# Substitutions in a nanobody against a Serratia DUF7480 protein

The target was a DUF7480 domain-containing protein from Serratia.

Target sequence: MKKILLLFIPLFISGCPMGDKVNLRPAKATVAGSKICIFVDRNDMEREESLLKVAIWQYGNDNYDYEKSYVNTPVALEPGKCVPGVDEYDFIPGEGYSIIVSTPLHPYEAGFIVWKRGEEVVLESN

Starting nanobody, numbered sequentially along the chain: QVQLAESGGGLVQPGGSLRLSCSASGGLGGALYVGWYRQAPGKQRELVASIYLVVGDKTNYADSVKGRFTISRDNVEKRVYLEMNNLKPEDTAVYYCNAYIGFRNYWGQGTQVTVSS

Predicted structure:
């Protein structure tokens, strides 16, 4: 029973089964000027949207480590541009992170591990 | 390593109520959403209810349970509940908690709900 259930779970998860119900979409991460930049590609957006919240979770922590709301300070989520507020967070080299960018239509998620190679910040994708 | 645990299942008469609880080892930190699925004998697993945990606790329900079931979360206890009211024999199934945390889906082992007179 339990082994059969585990086999079912991986097979059904290959396409993000809960994503359609909450309309989860991908976000991406890059490095710009030694800062981590989170952005959403135009192709992943249905239309122009308002930014509601950015949340940063360091893998293993009991809570989100950083949350910033834009409900009272209207900001557009602009395709391909760095989401404001992420540059306020001090990422720790060697740690993994999940970043949620929320809009009324979609949550967008990026994940990565932060490394330093000398003075250069490098991201390893999940 | 995240492990989900369901509780609150059991045998109940038609029209009765049950409350299922889902918890995670290490809490639900970083969870994007939590869902309840069910699987009856001879049927495929189906979504019953889900809750989006990042902004405004948005909820979704299967049509067959709307108005009878309520999903909610307790931010203090880091638990997600499924309140099941006016239970019917067709609600008989194994109920599974599912959580999406850090690009991974986690599943509990299931709790049996049996609605029979």
């Amino acid at each position: 029973m339990k082994k059969i259930l585990l086999l079912f779970i991986p097979l059904f998860i290959s396409g993000c089964p809960m994503g359609d119900k909450v309309n989860l979409r991908p976000a991406k991460a890059t490095v710009a000027g030694s800062k981590i930049c989170i952005f959403v590609d135009r192709n992943d957006m249905e239309r122009e949207e308002s930014l509601l919240k950015v949340a940063i979770w360091q893998y293993g922590n009991d809570n989100y480590d950083y949350e910033k709301s834009y409900v009272n300070t209207p900001v557009a989520l602009e395709p391909g541009k760095c989401v404001p507020g992420v540059d306020e967070y001090d990422f720790i080299p060697g740690e993994g992170y999940s970043i949620i960018v929320s809009t009324p239509l979609h949550p967008y998620e990026a994940g990565f591990i932060v490394w330093k190679r000398g003075e250069e910040v490098v991201l390893e994708s999940n | 390593q995240v492990q989900l645990a369901e509780s609150g299942g059991g045998l109940v008469q038609p029209g009765g109520s049950l409350r299922l609880s889902c918890s995670a080892s290490g809490g639900l930190g970083g969870a994007l959403y939590v869902g309840w699925y069910r699987q009856a004998p001879g049927k495929q697993r189906e979504l019953v209810a889900s809750i989006y945990l990042v902004v405004g606790d948005k909820t979704n329900y299967a049509d067959s349970v709307k108005g009878r079931f309520t999903i909610s979360r307790d931010n203090v206890e880091k638990r997600v509940y499924l309140e099941m009211n006016n239970l019917k024999p067709e609600d008989t199934a194994v109920y599974y908690c599912n959580a999406y945390i850090g690009f991974r889906n986690y599943w509990g082992q299931g709790t049996q709900v049996t609605v029979s007179s």

None of these binders was made or assayed, and every structure and binding effect is a computed prediction.

## CDR2 and the target strand around K53

The first step was V55I, in CDR2, where the valine only grazed target L52 and S102. Predicted binding was essentially unchanged, and the starting design remained the running best. Isoleucine packed against both residues, but binder Y100 lost its packing on target E109, which may have offset the gain.

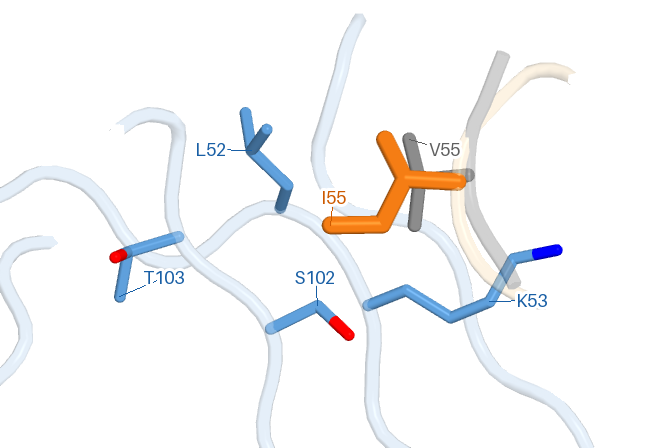
V55I near target L52, K53 and S102, with the old side chain in gray, the new one in orange and target residues in blue. In every panel, a dashed line is a polar contact in that particular model; the description keeps to bonds found in a majority of the models.

Next came V54E. This valine lay against target Y64, and its backbone formed a hydrogen bond to target K53. The substitution was predicted to weaken binding greatly. The nanobody could no longer be placed reliably, so there were no contacts to inspect, but burying a carboxylate in a partly hydrophobic site would probably be costly.

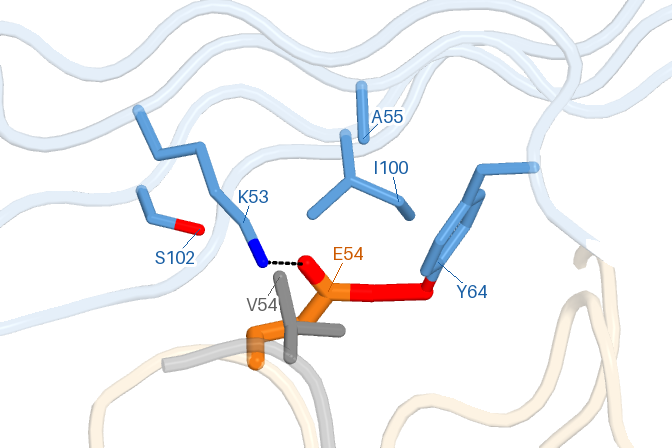
V54E among target K53, A55, Y64 and I100.

## The surface around target W57 and Y64

I101A shortened a CDR3 side chain that rested on target W57. It was predicted to strengthen binding and entered the running best. Alanine still touched W57, and the pose shifted: binder G29 gained a backbone-to-backbone hydrogen bond with target N61, while binder G30 lost its backbone bond to target Y64. The smaller residue may have let the nanobody settle more comfortably against the bulky indole.

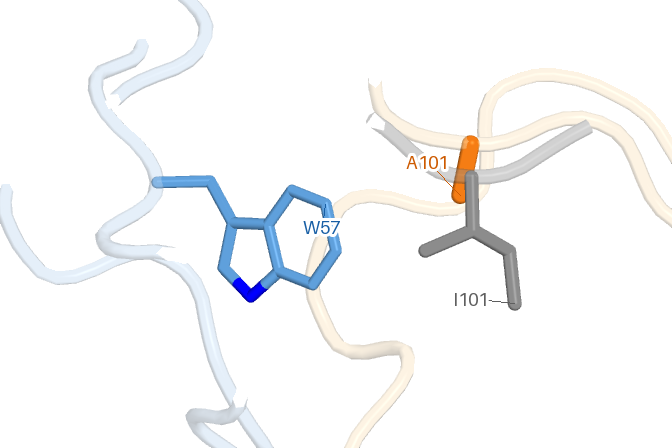
I101A beside target W57.

In CDR1, G30V replaced a glycine that had only marginal contact with target W57 and Y64. Weaker binding was predicted, and the glycine stayed. Valine packed on target W57, N63 and Y64, and binder V55 reached target L52, but the pose moved and the bond between binder G29 and target N61 disappeared. A side chain branched so near the backbone may have restricted the loop more than the added packing could repay.

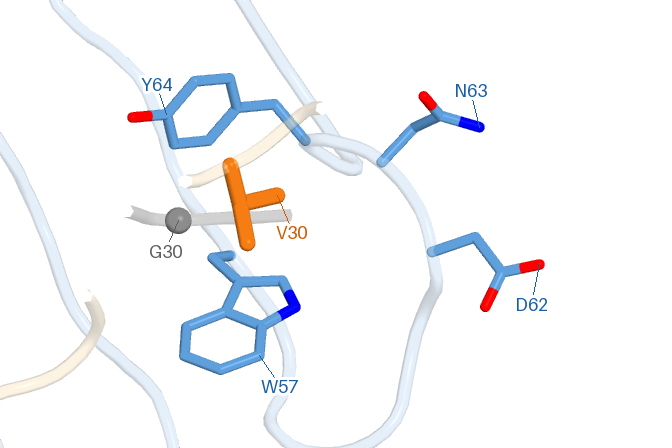
G30V with target W57, D62, N63 and Y64.

The following step was G35D+V54L. Binder G35, in CDR1, had no persistent contact with the target, and binder V54 by now lay against target P107. The pair was predicted to strengthen binding, and both were carried forward. L54 packed on target K53, Y64 and I100 and made a backbone hydrogen bond to K53, while the backbones of binder G27 and G30 bonded to target D62 and Y64, respectively. D35 had no stable partner in this model. Leucine's longer hydrophobic reach was a plausible explanation, although neither substitution was tried alone.

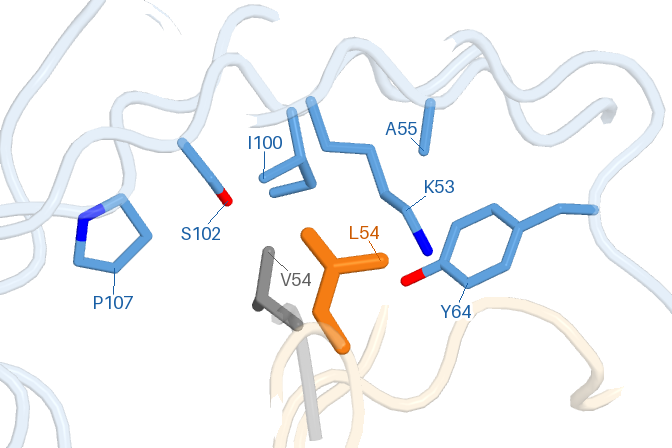
V54L among target K53, Y64, I100 and P107.

## The patches around target V22, I100 and E109

Y33N+F103V removed two aromatic rings. In CDR1, Y33 had covered target M18 and V22, and in CDR3, F103 had lain along target E109, A110 and G111. Together the substitutions were predicted to weaken binding severely, and neither was kept. No dependable pose emerged. The smaller side chains probably could not replace the broad surfaces of the rings, but the loss could not be assigned to either position.

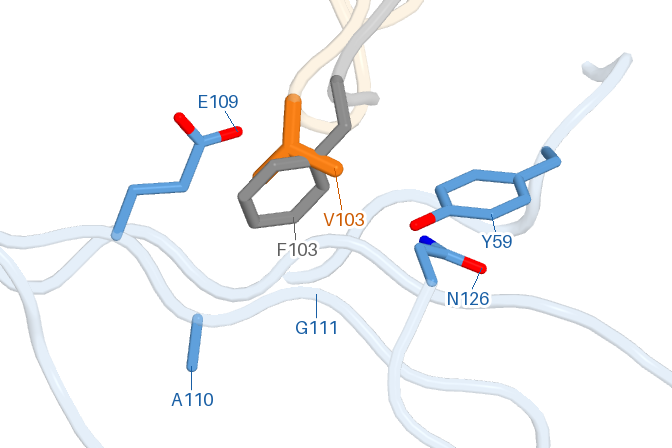
F103V beside target E109, A110 and G111.

L32G deleted a CDR1 side chain that sat among target L24, I100 and P107. Here the prediction was for much weaker binding. Glycine made no lasting contact, binder G27 lost its hydrogen bond to target D62, and binder L54 no longer packed on target K53. The leucine therefore seemed both to fill a hydrophobic patch and to steady the neighboring loops.

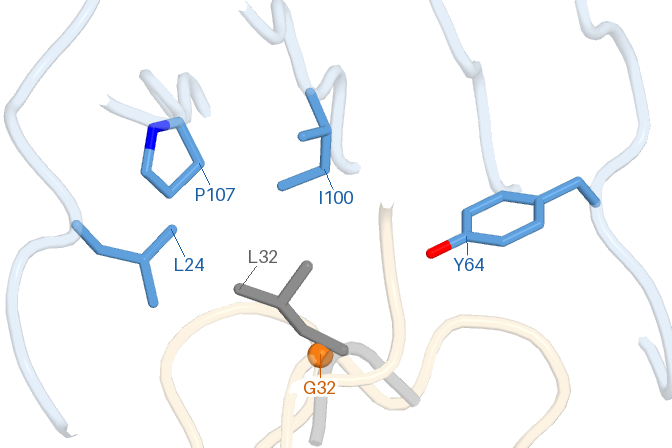
L32G with target L24, Y64, I100 and P107.

## CDR1 and the target loop from N61 to Y64

G30F returned to binder position 30, where the glycine backbone was hydrogen-bonded to target Y64. This substitution was predicted to strengthen binding, and it joined I101A and G35D+V54L in the running best. In a shifted pose, F30 packed on target W57 and formed a backbone-to-backbone hydrogen bond with target D62. Binder L54 gained contact with target A55, and the backbone of binder G102 bonded to target E109. In exchange, binder G27 and G29 lost their hydrogen bonds and binder L32 moved off target L24. Unlike valine, phenylalanine offers a flat ring without branching at the beta carbon, which may have suited both the tryptophan and the loop backbone.

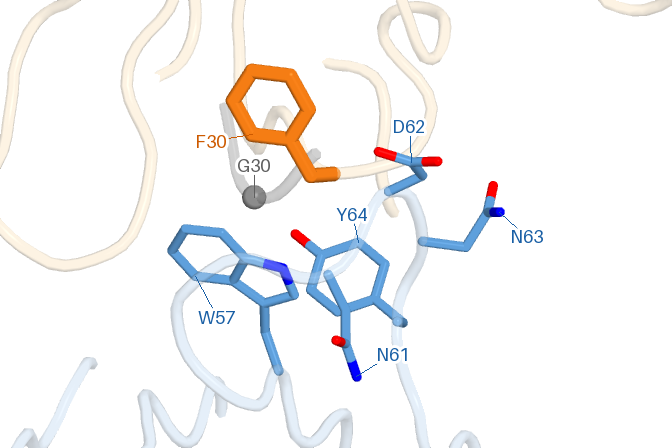
G30F with target W57, N61, D62 and Y64.

G27A added a methyl group to a CDR1 residue that only brushed target D62. Binding was predicted to weaken, so the substitution was dropped. Alanine touched D62 just as lightly, and binder L32 gained packing on target P107. These contacts did not explain the loss.

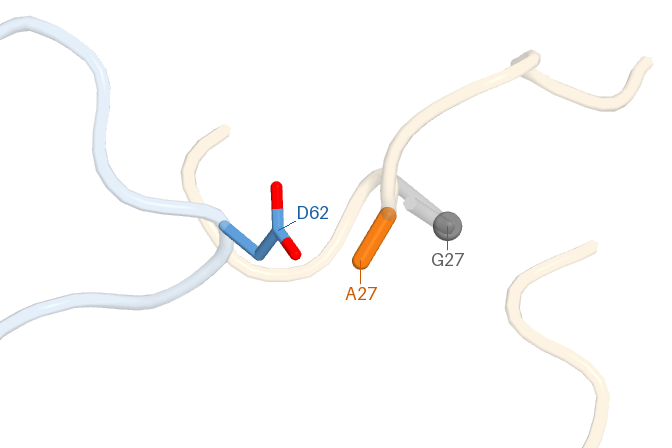
G27A near target D62.

A31N altered another CDR1 position with little contact, a light touch on target Y64. It was predicted to weaken binding sharply. Asparagine engaged Y64 no more closely, and the pose shifted. Although binder L32 reached target P107, the hydrogen bonds from binder F30 to target D62 and from binder G102 to target E109 were lost, as was the contact of binder L54 with target A55. The effect was probably indirect, acting through the shape of the loop.

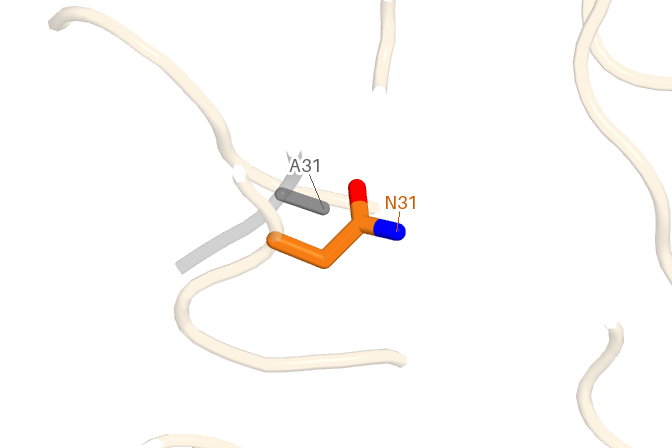
A31N, with no target residue near enough to be drawn.

## CDR3 beside target W57 and E109

G26R+G102Y replaced two glycines. G26, in CDR1, lay at the edge of contact with target D62, and G102, in CDR3, held the backbone bond to target E109. A large weakening of binding was predicted. R26 formed a salt bridge with target D62, and Y102 spread over target W57, Y59, Y97 and S98. However, the bond to E109 was gone and binder A101 no longer touched W57. Tyrosine may have crowded CDR3 out of position, though its effect could not be separated from that of the arginine.

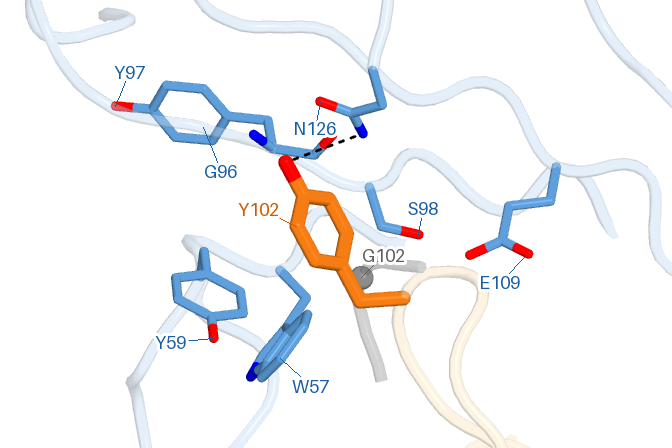
G102Y among target W57, Y59, Y97, S98 and E109.

A101L enlarged the binder alanine that rested on target W57. The substitution was predicted to weaken binding markedly. Leucine kept that contact and binder F30 gained packing on target N63, but the backbone bonds of binder F30 to target D62 and of binder G102 to target E109 both broke. Since alanine had also outperformed isoleucine, this site appeared to accommodate a small side chain best.

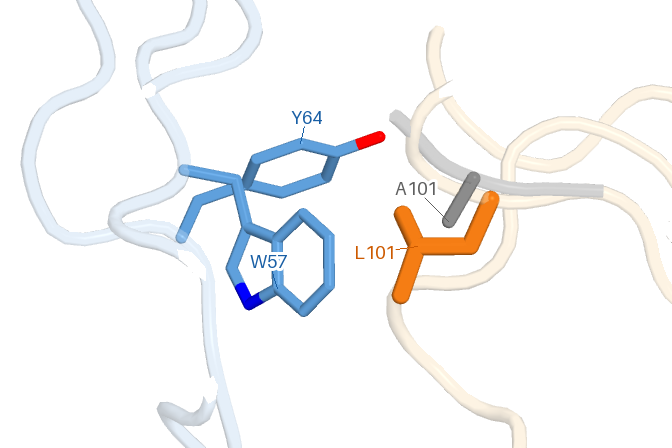
A101L beside target W57 and Y64.

## The edge of CDR1 and the patch around target I100

In G27R+L32W, the original glycine skimmed target D62 and the leucine packed on target I100. The combination was predicted to weaken binding greatly. The nanobody adopted a different pose, with R27 against target Y59 and W32 across target V22, L24, I100, P107 and E109, also hydrogen-bonding to E109. Either large residue may have been incompatible with the earlier arrangement, and the broader contact did not compensate.

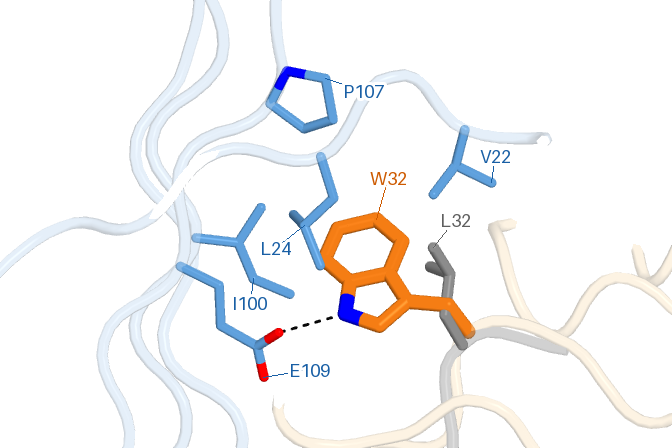
L32W with target V22, L24, I100, P107 and E109, the old binder superimposed on the new pose.

G26R+L54Y changed the peripheral glycine near target D62 together with the CDR2 leucine, which packed on target K53, A55, Y64 and I100 and bonded through its backbone to K53. Much weaker binding was predicted. R26 again formed its salt bridge, and Y54 reached target E67 but lost both I100 and the hydrogen bond. As the pose shifted, binder L32 met target L24 and binder D35 and L47 packed on target K21, while binder G102 lost its bond to target E109. Tyrosine may have been too large for the site, but G26R, never tried alone, could also have contributed.

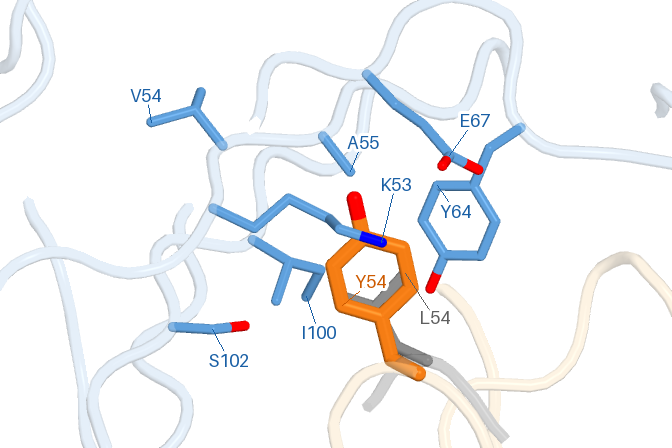
L54Y among target K53, A55, Y64, E67 and I100.

## Polar contacts with target K21, E109 and D62

D35N+G102A involved two polar contacts. In the running best, binder D35 now formed a salt bridge with target K21, and binder G102 retained its backbone bond to target E109. This step was predicted to weaken binding substantially. The neutral N35 had no consistent contact, whereas A102 preserved the hydrogen bond and added packing on target W57 and Y59. Loss of the charge pair was the more visible explanation, although the added methyl could not be excluded.

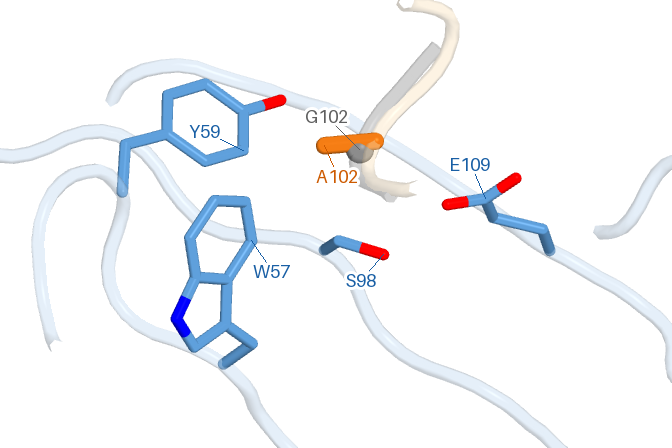
G102A with target W57, Y59, S98 and E109.

F30Y added a hydroxyl to the binder residue that packed on target W57 and shared a backbone hydrogen bond with target D62. It was predicted to weaken binding, and phenylalanine was retained. Tyrosine packed on target W57, D62 and N63, and binder L32 gained contact with target P107, but the backbone bond switched from target D62 to Y64. Accommodating the hydroxyl may have drawn the loop out of its preferred alignment.

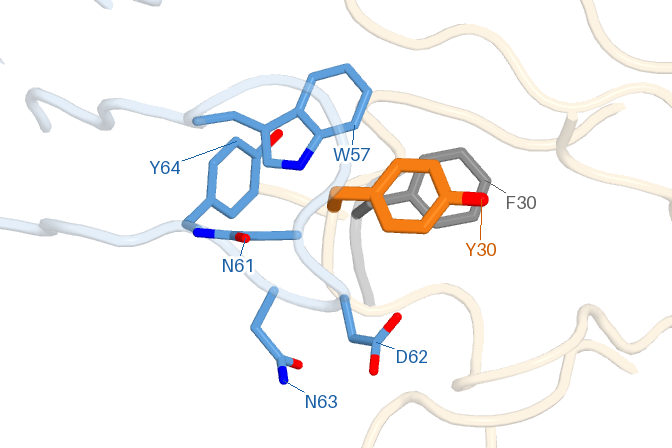
F30Y with target W57, D62, N63 and Y64.

## The interface as a whole

The best design overall carried G30F+G35D+V54L+I101A. It was predicted to bind far more strongly than the starting nanobody, and its interface was modelled with confidence.

Final sequence: QVQLAESGGGLVQPGGSLRLSCSASGGLGFALYVDWYRQAPGKQRELVASIYLLVGDKTNYADSVKGRFTISRDNVEKRVYLEMNNLKPEDTAVYYCNAYAGFRNYWGQGTQVTVSS

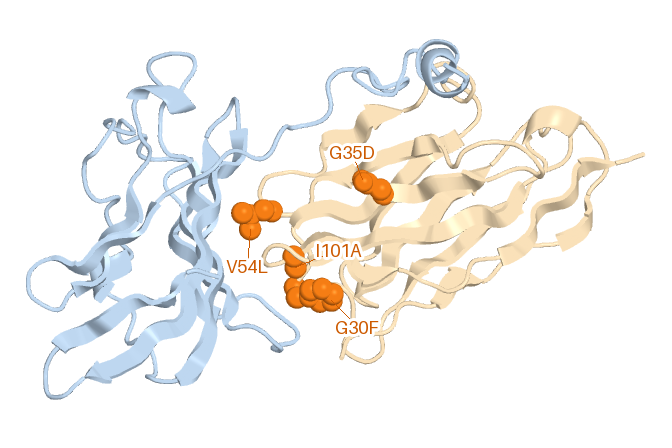
The whole final complex, with the target in pale blue, the binder in pale orange and side chains that differ from the start as orange spheres.

The predictions favored medium-sized hydrophobic side chains around target I100, supplied by binder L32 and L54. At target W57 they favored phenylalanine at binder position 30 and a small alanine at 101, accompanied by backbone hydrogen bonds from binder F30 to target D62 and from binder G102 to target E109. An acidic residue at binder position 35 appeared to suit target K21, and aromatic rings at binder positions 33 and 103 appeared worth keeping, though this evidence came from paired substitutions. Binder Y52, on target V22 and P107, and Y100, on target L24 and E109, also formed part of the interface but were never varied.

In the binder, the predictions disfavored glutamate at 54, glycine at 32, valine or tyrosine at 30, and larger residues at 27, 31 and 101. Combinations that put large aromatic rings at 32, 54 or 102 also fared poorly. Extra side-chain contact often came with weaker predicted binding, so the favored design was a close fit that preserved the backbone hydrogen bonds.